Side chains at the interface of a minibinder and dihydroneopterin aldolase

A lysine on a beta strand stands out among the leucines and glutamates of our binding site, a positive charge on a largely greasy and acidic surface. That surface belongs to dihydroneopterin aldolase from Campylobacterota, and facing it is an 81-residue minibinder with two helices.

Target sequence: MKIHIEQLSFEAIIGLLDFERHTPQRVVVDIEAKYSYKNKSFINYAELSTLIKKLITEQKFKLLEEALLALEEIIKEHYPTIERLKIKIAKPDILSDCTVALSKEWNYQLS

Starting binder sequence: NEFERDLQHLFDLADAERQIATAAYRDHLRRQGVGEEEYRRLAEAFDKELAEIFAEARERIKVTHARKVAETAAARRQQNQ

In silico complex, binder last:
Amino acid sequence: MKIHIEQLSFEAIIGLLDFERHTPQRVVVDIEAKYSYKNKSFINYAELSTLIKKLITEQKFKLLEEALLALEEIIKEHYPTIERLKIKIAKPDILSDCTVALSKEWNYQLS
Amino acid sequence: NEFERDLQHLFDLADAERQIATAAYRDHLRRQGVGEEEYRRLAEAFDKELAEIFAEARERIKVTHARKVAETAAARRQQNQ
Repeated sequence: MKIHIEQLSFEAIIGLLDFERHTPQRVVVDIEAKYSYKNKSFINYAELSTLIKKLITEQKFKLLEEALLALEEIIKEHYPTIERLKIKIAKPDILSDCTVALSKEWNYQLS
Repeated sequence: NEFERDLQHLFDLADAERQIATAAYRDHLRRQGVGEEEYRRLAEAFDKELAEIFAEARERIKVTHARKVAETAAARRQQNQ
């Protein structure tokens, strides 16, 4: 079973720069999660979306890689049946000429 | 091995973010219209500050990664019992 959240968009305080610490900017998050479906375990898209927005808006991360790692930890904790997780976080307005993002994938299946 | 490749990927993410922060700060300075000498001085000072910030981030990454490796190994031993 896979769930996709694409272009989850919200404003948050995130980043290192002085102007980033005081002015919310647009953040775009994309999630792909592969999980085992064992009759009782659905990943609720609205619940996951709320969890993501709440963590990022409350924590005011300075580093995107810290945000990636914190999201992975809380998502895996809430949805232990996840077997593969990919997270991308973008700050589309930080540069005048492009969108920049960081992403990471985790594989929890033992090999 | 798998754990060493994962650690290197985390370092690569930190390096990518350092490059993004550098570009964003320089873009910000240009928008403010600072003169070339002041731009050079501010950009160089910020590069030194970022080096310290990301050196500390790299150490946190190493410590956290080592803890997760140990936890994974412990979990695998329990499964094999």

Every structure and binding verdict here comes from computation, not from experiment. Each round makes one or more substitutions in the incumbent, the best binder so far, and compares the result with it. Substitutions are always in the binder, and target residues are marked as such.

Problem 1. On the binder's second helix, L50 grazes target L16, while F54 rests against target L16 and L63. Does L50I together with F54Y weaken the interaction?

Solution. Yes, it is predicted to weaken, and the starting design stays. I50 now meets target L16, but Y54 holds no stable contact, and binder D27 loses its hydrogen bonds to target S96. A hydroxyl may be unwelcome between two leucines, though the pair does not isolate that effect.

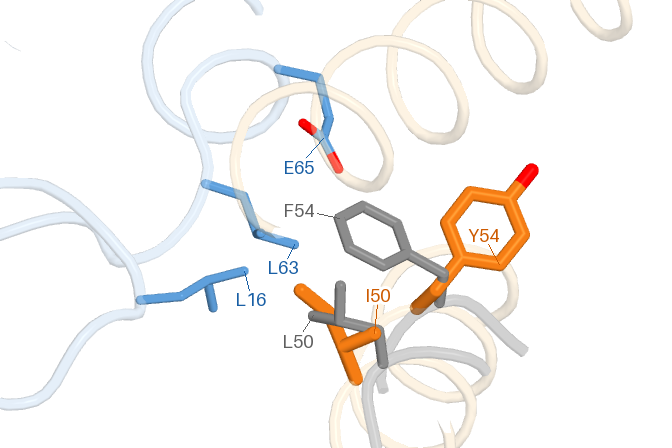
F54Y and L50I beside target L16, L63 and E65, with old side chains in gray, new ones in orange and target residues in blue. In every panel, a dashed line is a polar contact in that particular model; the discussion ignores those that don't recur across predictions.

Problem 2. Y25, on the binder's first helix, leans on target L17. What is the impact of Y25F on binding strength?

Solution. Predicted strength is about the same, so the incumbent remains. F25 keeps the contact with target L17, which suggests that the ring does the work and the hydroxyl adds little.

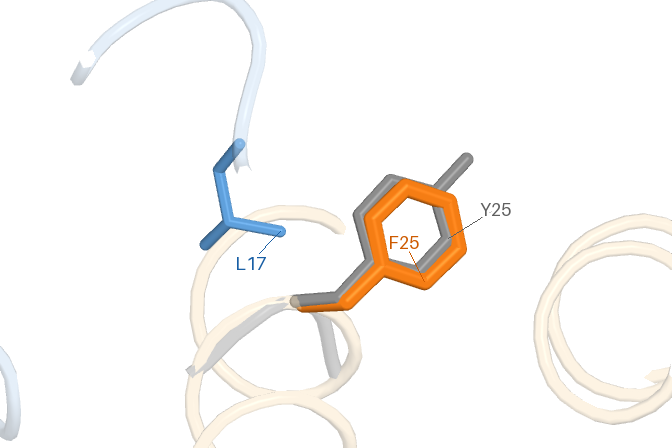
Y25F next to target L17.

Problem 3. Binder E17, in the first helix, hydrogen bonds to the backbone of target L64 and E65 and touches target L63, L64 and L102. Binder A24 meets target I94, and binder I53 meets target L16. What happens to binding with E17M, A24R and I53M?

Solution. It likely falls sharply, and the variant is dropped. No reliable bound arrangement emerges, so there are no new contacts to read. Methionine cannot reproduce the carboxylate's hydrogen bonds, which is one plausible cause among three changes.

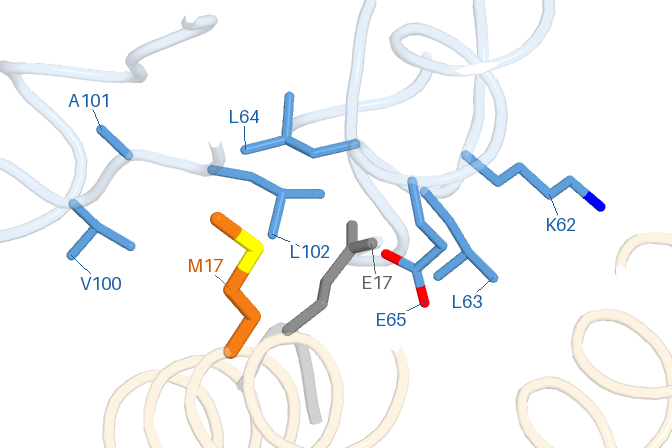
E17M among target L63, L64, E65 and L102.

Problem 4. Two first-helix alanines face a target loop, A23 against target L95 and A24 against target I94. Is A23L with A24W affinity-enhancing, affinity-reducing or affinity-neutral?

Solution. Strongly affinity-reducing in the prediction, so both alanines stay. W24 reaches target L17, F19 and I94, but L23 finds no lasting partner. Although contacts appear elsewhere, binder E17 leaves target L102, binder Y25 leaves target L17, and binder D27 loses its bond to the backbone of target S96. The added bulk may be shifting the helix out of place.

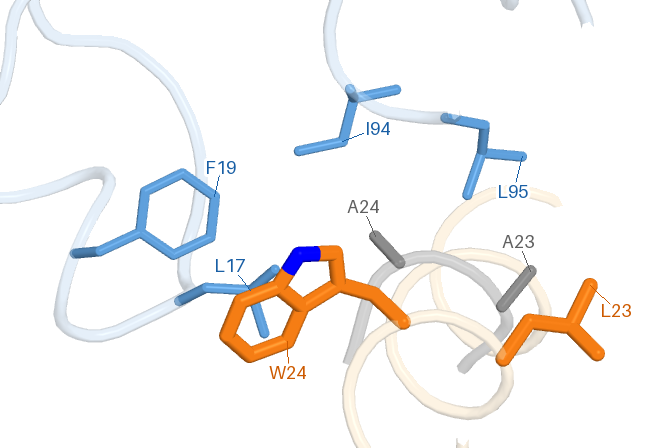
A24W and A23L with target L17, F19, I94 and L95.

Problem 5. Binder L13 lies on target strand residues L102 and K104, binder E17 bonds to the target backbone, and binder Y25 covers target L17. Does the combination L13K, E17Y and Y25R help, hurt or make no difference?

Solution. It hurts predicted binding badly and is set aside. The binder cannot be placed with confidence. Two hydrophobic contacts receive charged side chains while the hydrogen-bonding carboxylate disappears, and any of these could be responsible.

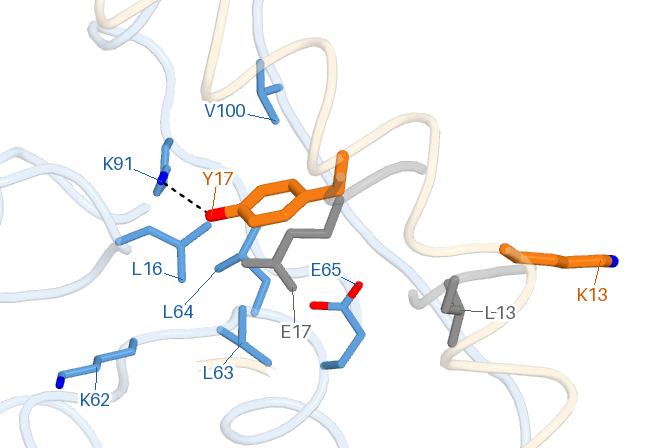
E17Y and L13K near target L63, L64, E65 and V100.

Problem 6. A57, on the binder's second helix, only brushes target L63 and E65. Would A57V be worth keeping for binding?

Solution. Yes, predicted binding improves, and this variant becomes the incumbent. V57 settles against target L63, probably filling space that alanine leaves open. Binder R60 also gains a salt bridge to target E65, and the close approach of like charges between that glutamate and binder E17 disappears.

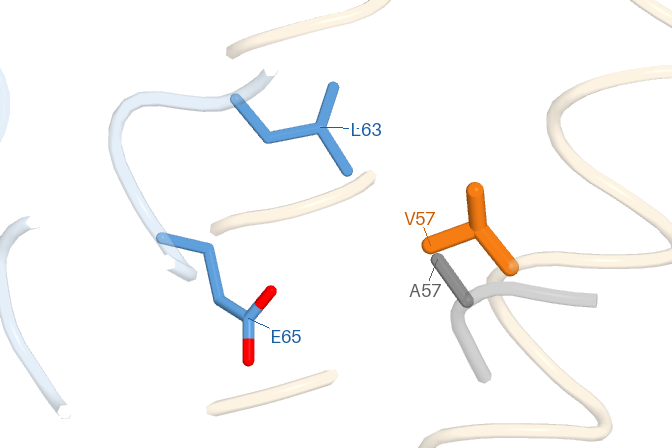
A57V beside target L63 and E65.

Problem 7. Binder E17 still sits among target L63, L64 and L102, bonded to the backbone of target L64 and E65. Does E17W weaken the interaction?

Solution. Yes, the modelled interaction is far weaker, with no trustworthy complex, and E17 stays. This single substitution tells us about position 17 itself. The surrounding leucines might seem to invite a large hydrophobic ring, but the spot appears to need a compact hydrogen-bond acceptor for the backbone amides.

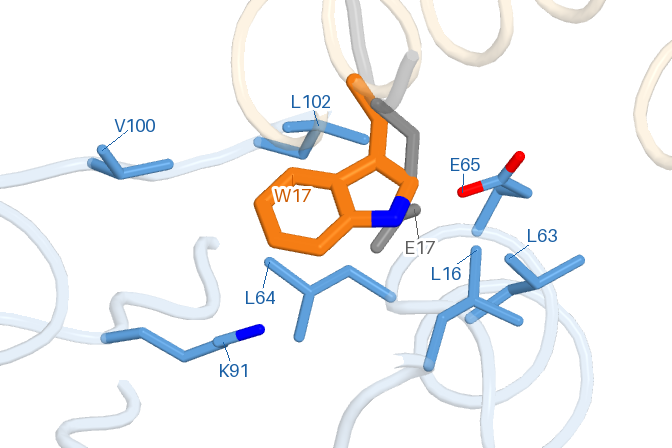
E17W among target L63, L64, E65 and L102.

Problem 8. Binder D27, late in the first helix, hydrogen bonds to the side chain and backbone of target S96. Binder F54 spans target L16 and L63. How do D27T and F54V affect binding strength?

Solution. Computed strength decreases greatly, and neither is kept. No dependable structure of the complex results. Threonine may fail to replace aspartate's bonds, and valine may be too short to span both leucines, but we cannot separate the two.

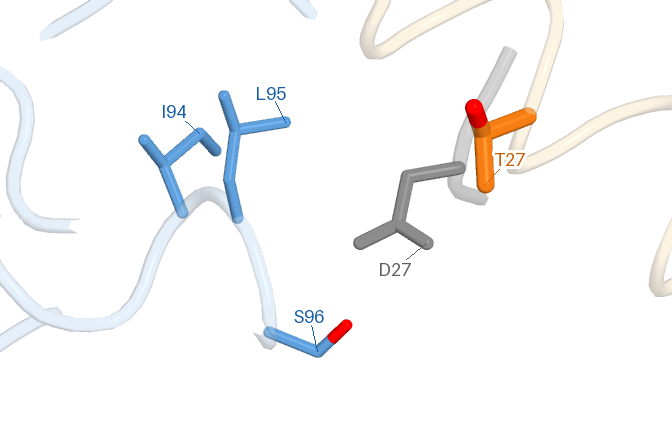
D27T beside target I94, L95 and S96.

Problem 9. Binder H28, on the first helix, lies against target F19, and binder F54 against target L16 and L63. What happens to binding in the H28F, F54E variant?

Solution. It likely goes down a long way, so the incumbent holds. The binder's position becomes uncertain. Putting a carboxylate between leucines is the natural suspect, since shedding water from a charge is costly, although H28F is not tested alone.

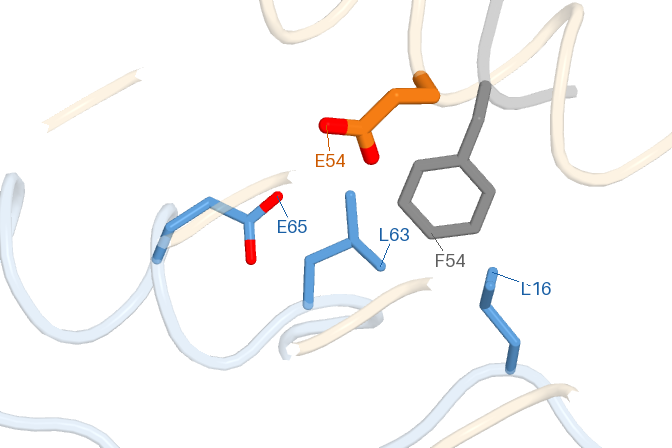
F54E with target L16, L63 and E65.

Problem 10. Along the first helix, H9 touches target K104, L13 touches target L68, L102 and K104, and D27 bonds to target S96. Do H9W, L13W and D27M together enhance affinity, reduce it or leave it alone?

Solution. They reduce predicted affinity severely and are discarded. With no credible bound structure, we can only infer that two tryptophans crowd the target strand, or that methionine forfeits the bonds to the serine.

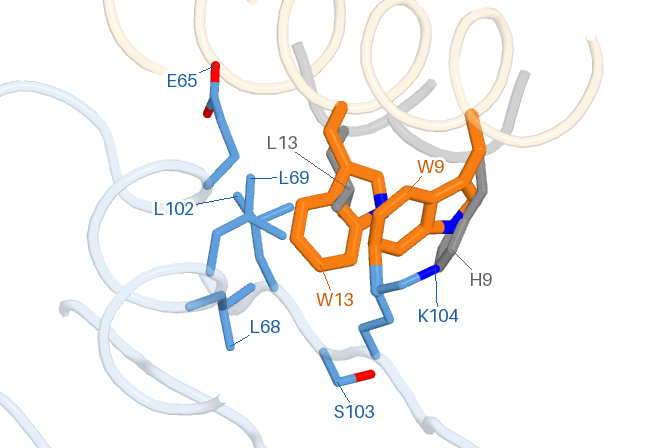
L13W and H9W near target L68, L69, L102 and K104.

Problem 11. The methyl group of binder A24 meets target I94, while binder R31, farther along the first helix, skims target I94 and S96. How would you rate A24G with R31Q: helpful, harmful or neutral?

Solution. Harmful to predicted binding, and the pair is not adopted. G24 makes only glancing contacts, and Q31 just reaches target S96. Glycine removes the methyl and tends to loosen helices, which may explain the loss, though R31Q could contribute.

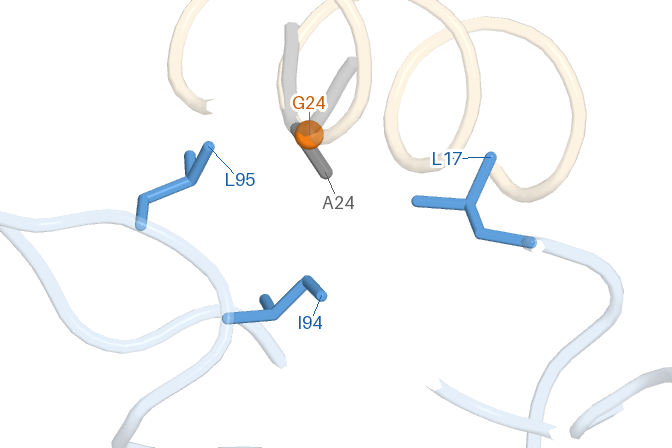
A24G beside target L17, I94 and L95.

Problem 12. Binder H9 and L10 both touch target K104, with the leucine also meeting target L69, and binder A24 faces target I94. Would H9W, L10E and A24Y be worth keeping?

Solution. No, expected binding declines steeply, and no convincing complex forms. Tyrosine may be too large for position 24, as tryptophan seems to be in round 4, but the other two substitutions cloud the inference.

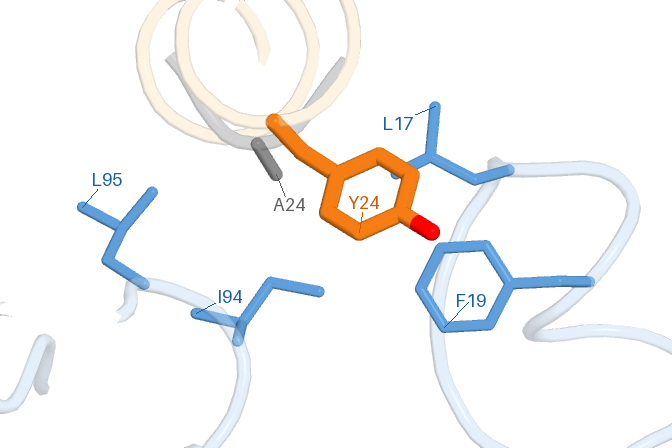
A24Y among target L17, F19, I94 and L95.

Problem 13. Binder L13 nestles against target L68, L102 and K104, binder Y25 meets target L17, and binder R31 lies at the edge of the interface. Do L13K, Y25F and R31Q weaken the interaction?

Solution. Yes, the predicted interaction weakens greatly, leaving no reliable placement, and the incumbent stands. Y25F is about neutral alone and R31 makes little contact, so suspicion falls on L13K, which would put a positive charge beside two leucines and a lysine of the target. This round does not isolate it.

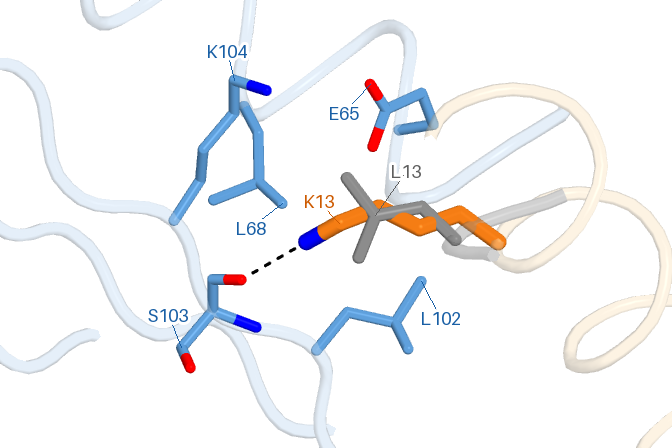
L13K near target L68, L102 and K104.

Problem 14. Binder H9 contacts target K104, while binder A24 and D27 engage the target loop at I94 and S96. What is the impact of H9F, A24L and D27F on binding strength?

Solution. Predicted strength drops heavily, and all three are dropped. The binder finds no well-defined position. Extra hydrophobic surface probably cannot make up for crowding at position 24 or lost hydrogen bonds at position 27.

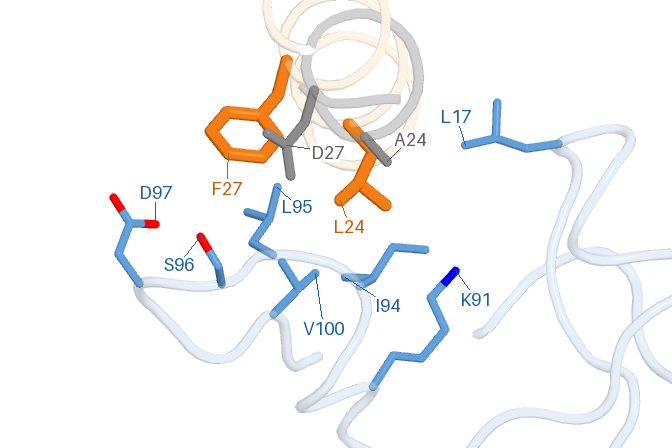
A24L and D27F with target L17, I94, L95 and S96.

Problem 15. On the first helix, L10 meets target L69 and K104, I20 meets target V100 and L102, and Y25 meets target L17. What happens to binding with L10I, I20W and Y25V?

Solution. It likely plunges, and the incumbent is unchanged. The complex is too uncertain to inspect. All three replacements are hydrophobic, so shape is a likely issue: tryptophan may overfill its space, and the beta-branched side chains may fit their neighbours less well.

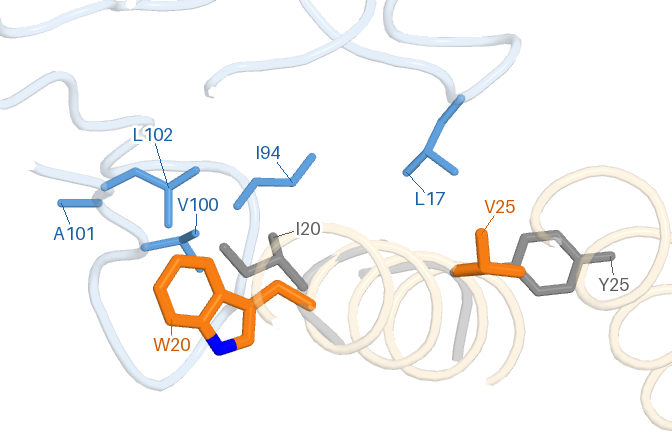
I20W and Y25V near target L17, I94, V100 and L102.

Problem 16. Binder L10 lies against target L69 and K104, and binder A23 against target L95. Is L10D with A23Q affinity-enhancing, affinity-reducing or affinity-neutral?

Solution. Roughly affinity-neutral as computed, so it is not carried forward. D10 exchanges the leucine's packing for a salt bridge with target K104, and Q23 keeps the contact with target L95. The new charge pair plausibly offsets the lost hydrophobic contact.

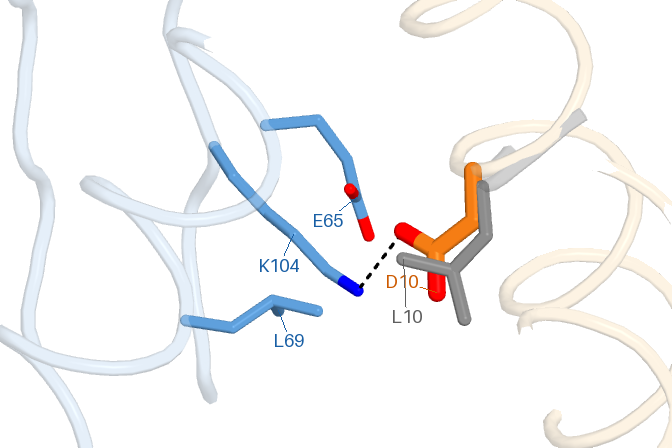
L10D beside target E65, L69 and K104.

Problem 17. Binder E17 bonds to the backbone of target L64 and E65 and touches target L63, L64 and L102. Binder T22, on the same helix, has no regular target partner. Does E17D with T22S help, hurt or make no difference?

Solution. It helps predicted binding, and the pair enters the incumbent. D17 retains the backbone bonds and the contacts with target L63 and L64. Binder A16 now reaches target L102, while binder H9 leaves target K104. The shorter carboxylate may let the helix sit more snugly, though a contribution from T22S cannot be excluded.

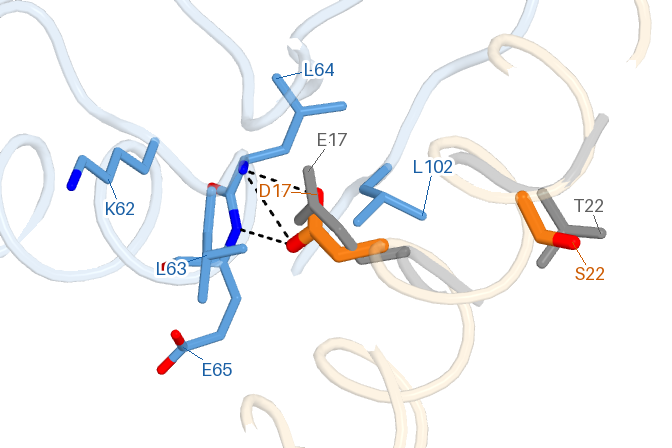
E17D and T22S, shown with target L63, L64, E65 and L102.

Problem 18. On the second helix, V57 touches target L63, I61 touches target E65, and A73 makes no consistent contact. Would V57A, I61L and A73L be worth keeping?

Solution. Yes, modelled binding improves, and all three pass into the incumbent. A57 again only brushes the target, L61 stays on target E65, and L73 has no stable partner. Binder A14 and D17 gain contact with target E65, the latter bringing like charges close, while binder L13 and A16 lose some contacts. These shifts do not clearly explain the gain, especially as valine is the better residue in round 6. Replacing two beta-branched residues may favor the helix.

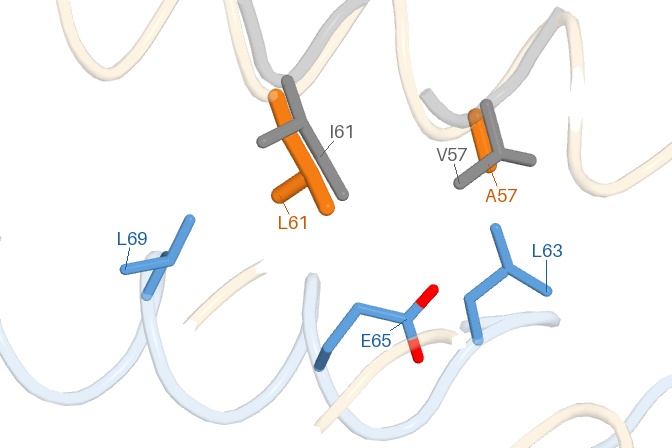
I61L and V57A beside target L63, E65 and L69.

Problem 19. Binder L10 still rests on target L69 and K104. Does L10A weaken the interaction?

Solution. Yes, it is predicted to weaken, and the leucine stays. A10 makes no sustained contact. Binder L13 gains target L68, but binder A23 and L61 lose target L95 and E65 respectively. Alanine apparently gives up the packing without the compensating salt bridge that aspartate offers.

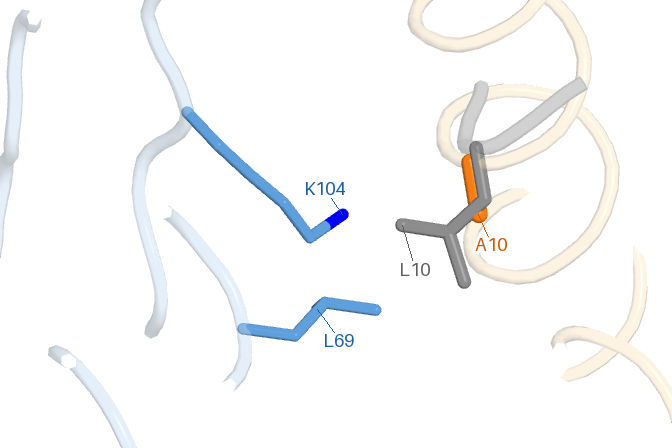
L10A next to target L69 and K104.

The best design of the series is the incumbent from round 18. It differs from the start by E17D, T22S, I61L and A73L, with position 57 back at alanine. Its predicted binding ranks far above that of the start, and its interface is modelled with confidence.

Final binder sequence: NEFERDLQHLFDLADADRQIASAAYRDHLRRQGVGEEEYRRLAEAFDKELAEIFAEARERLKVTHARKVAETLAARRQQNQ

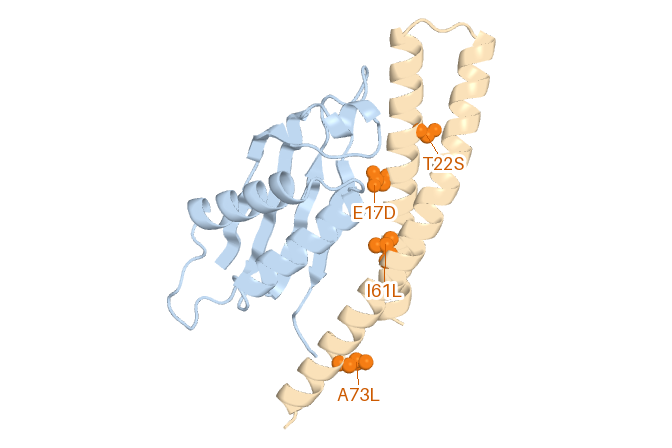
The whole final complex, with the target in pale blue, the binder in pale orange and the side chains that differ from the start as orange spheres.

What, then, does this target want? The predictions favor a carboxylate at binder position 17, facing the backbone around target L64 and E65, with aspartate in the best design. They also favor keeping binder D27 for its hydrogen bonds to target S96. Around these polar anchors they favor medium aliphatic side chains at binder positions 10, 13 and 20, lying across target L69, V100, L102 and K104, although position 10 appears to accept an aspartate that pairs with the lysine. Alanine seems the best fit at binder position 24, against target I94.

The target's L16, L17, F19 and L63 are covered by binder Y25, H28, F46, I53 and F54, and phenylalanine serves about as well as tyrosine at position 25. In the final model, binder L61 rests on target E65, binder R60, R67 and K68 pair with target E66, E73 and E72, and binder D6 pairs with target K104, though no round substitutes these salt-bridging residues.

The predictions disfavor a bulky ring at binder position 17 and trimming position 10 to alanine, each shown by a single substitution. With less certainty, because the evidence comes from combinations, they disfavor charge or great bulk at 13, tryptophan at 20, glycine or large residues at 24, loss of the aspartate at 27, and polar or smaller replacements at 54.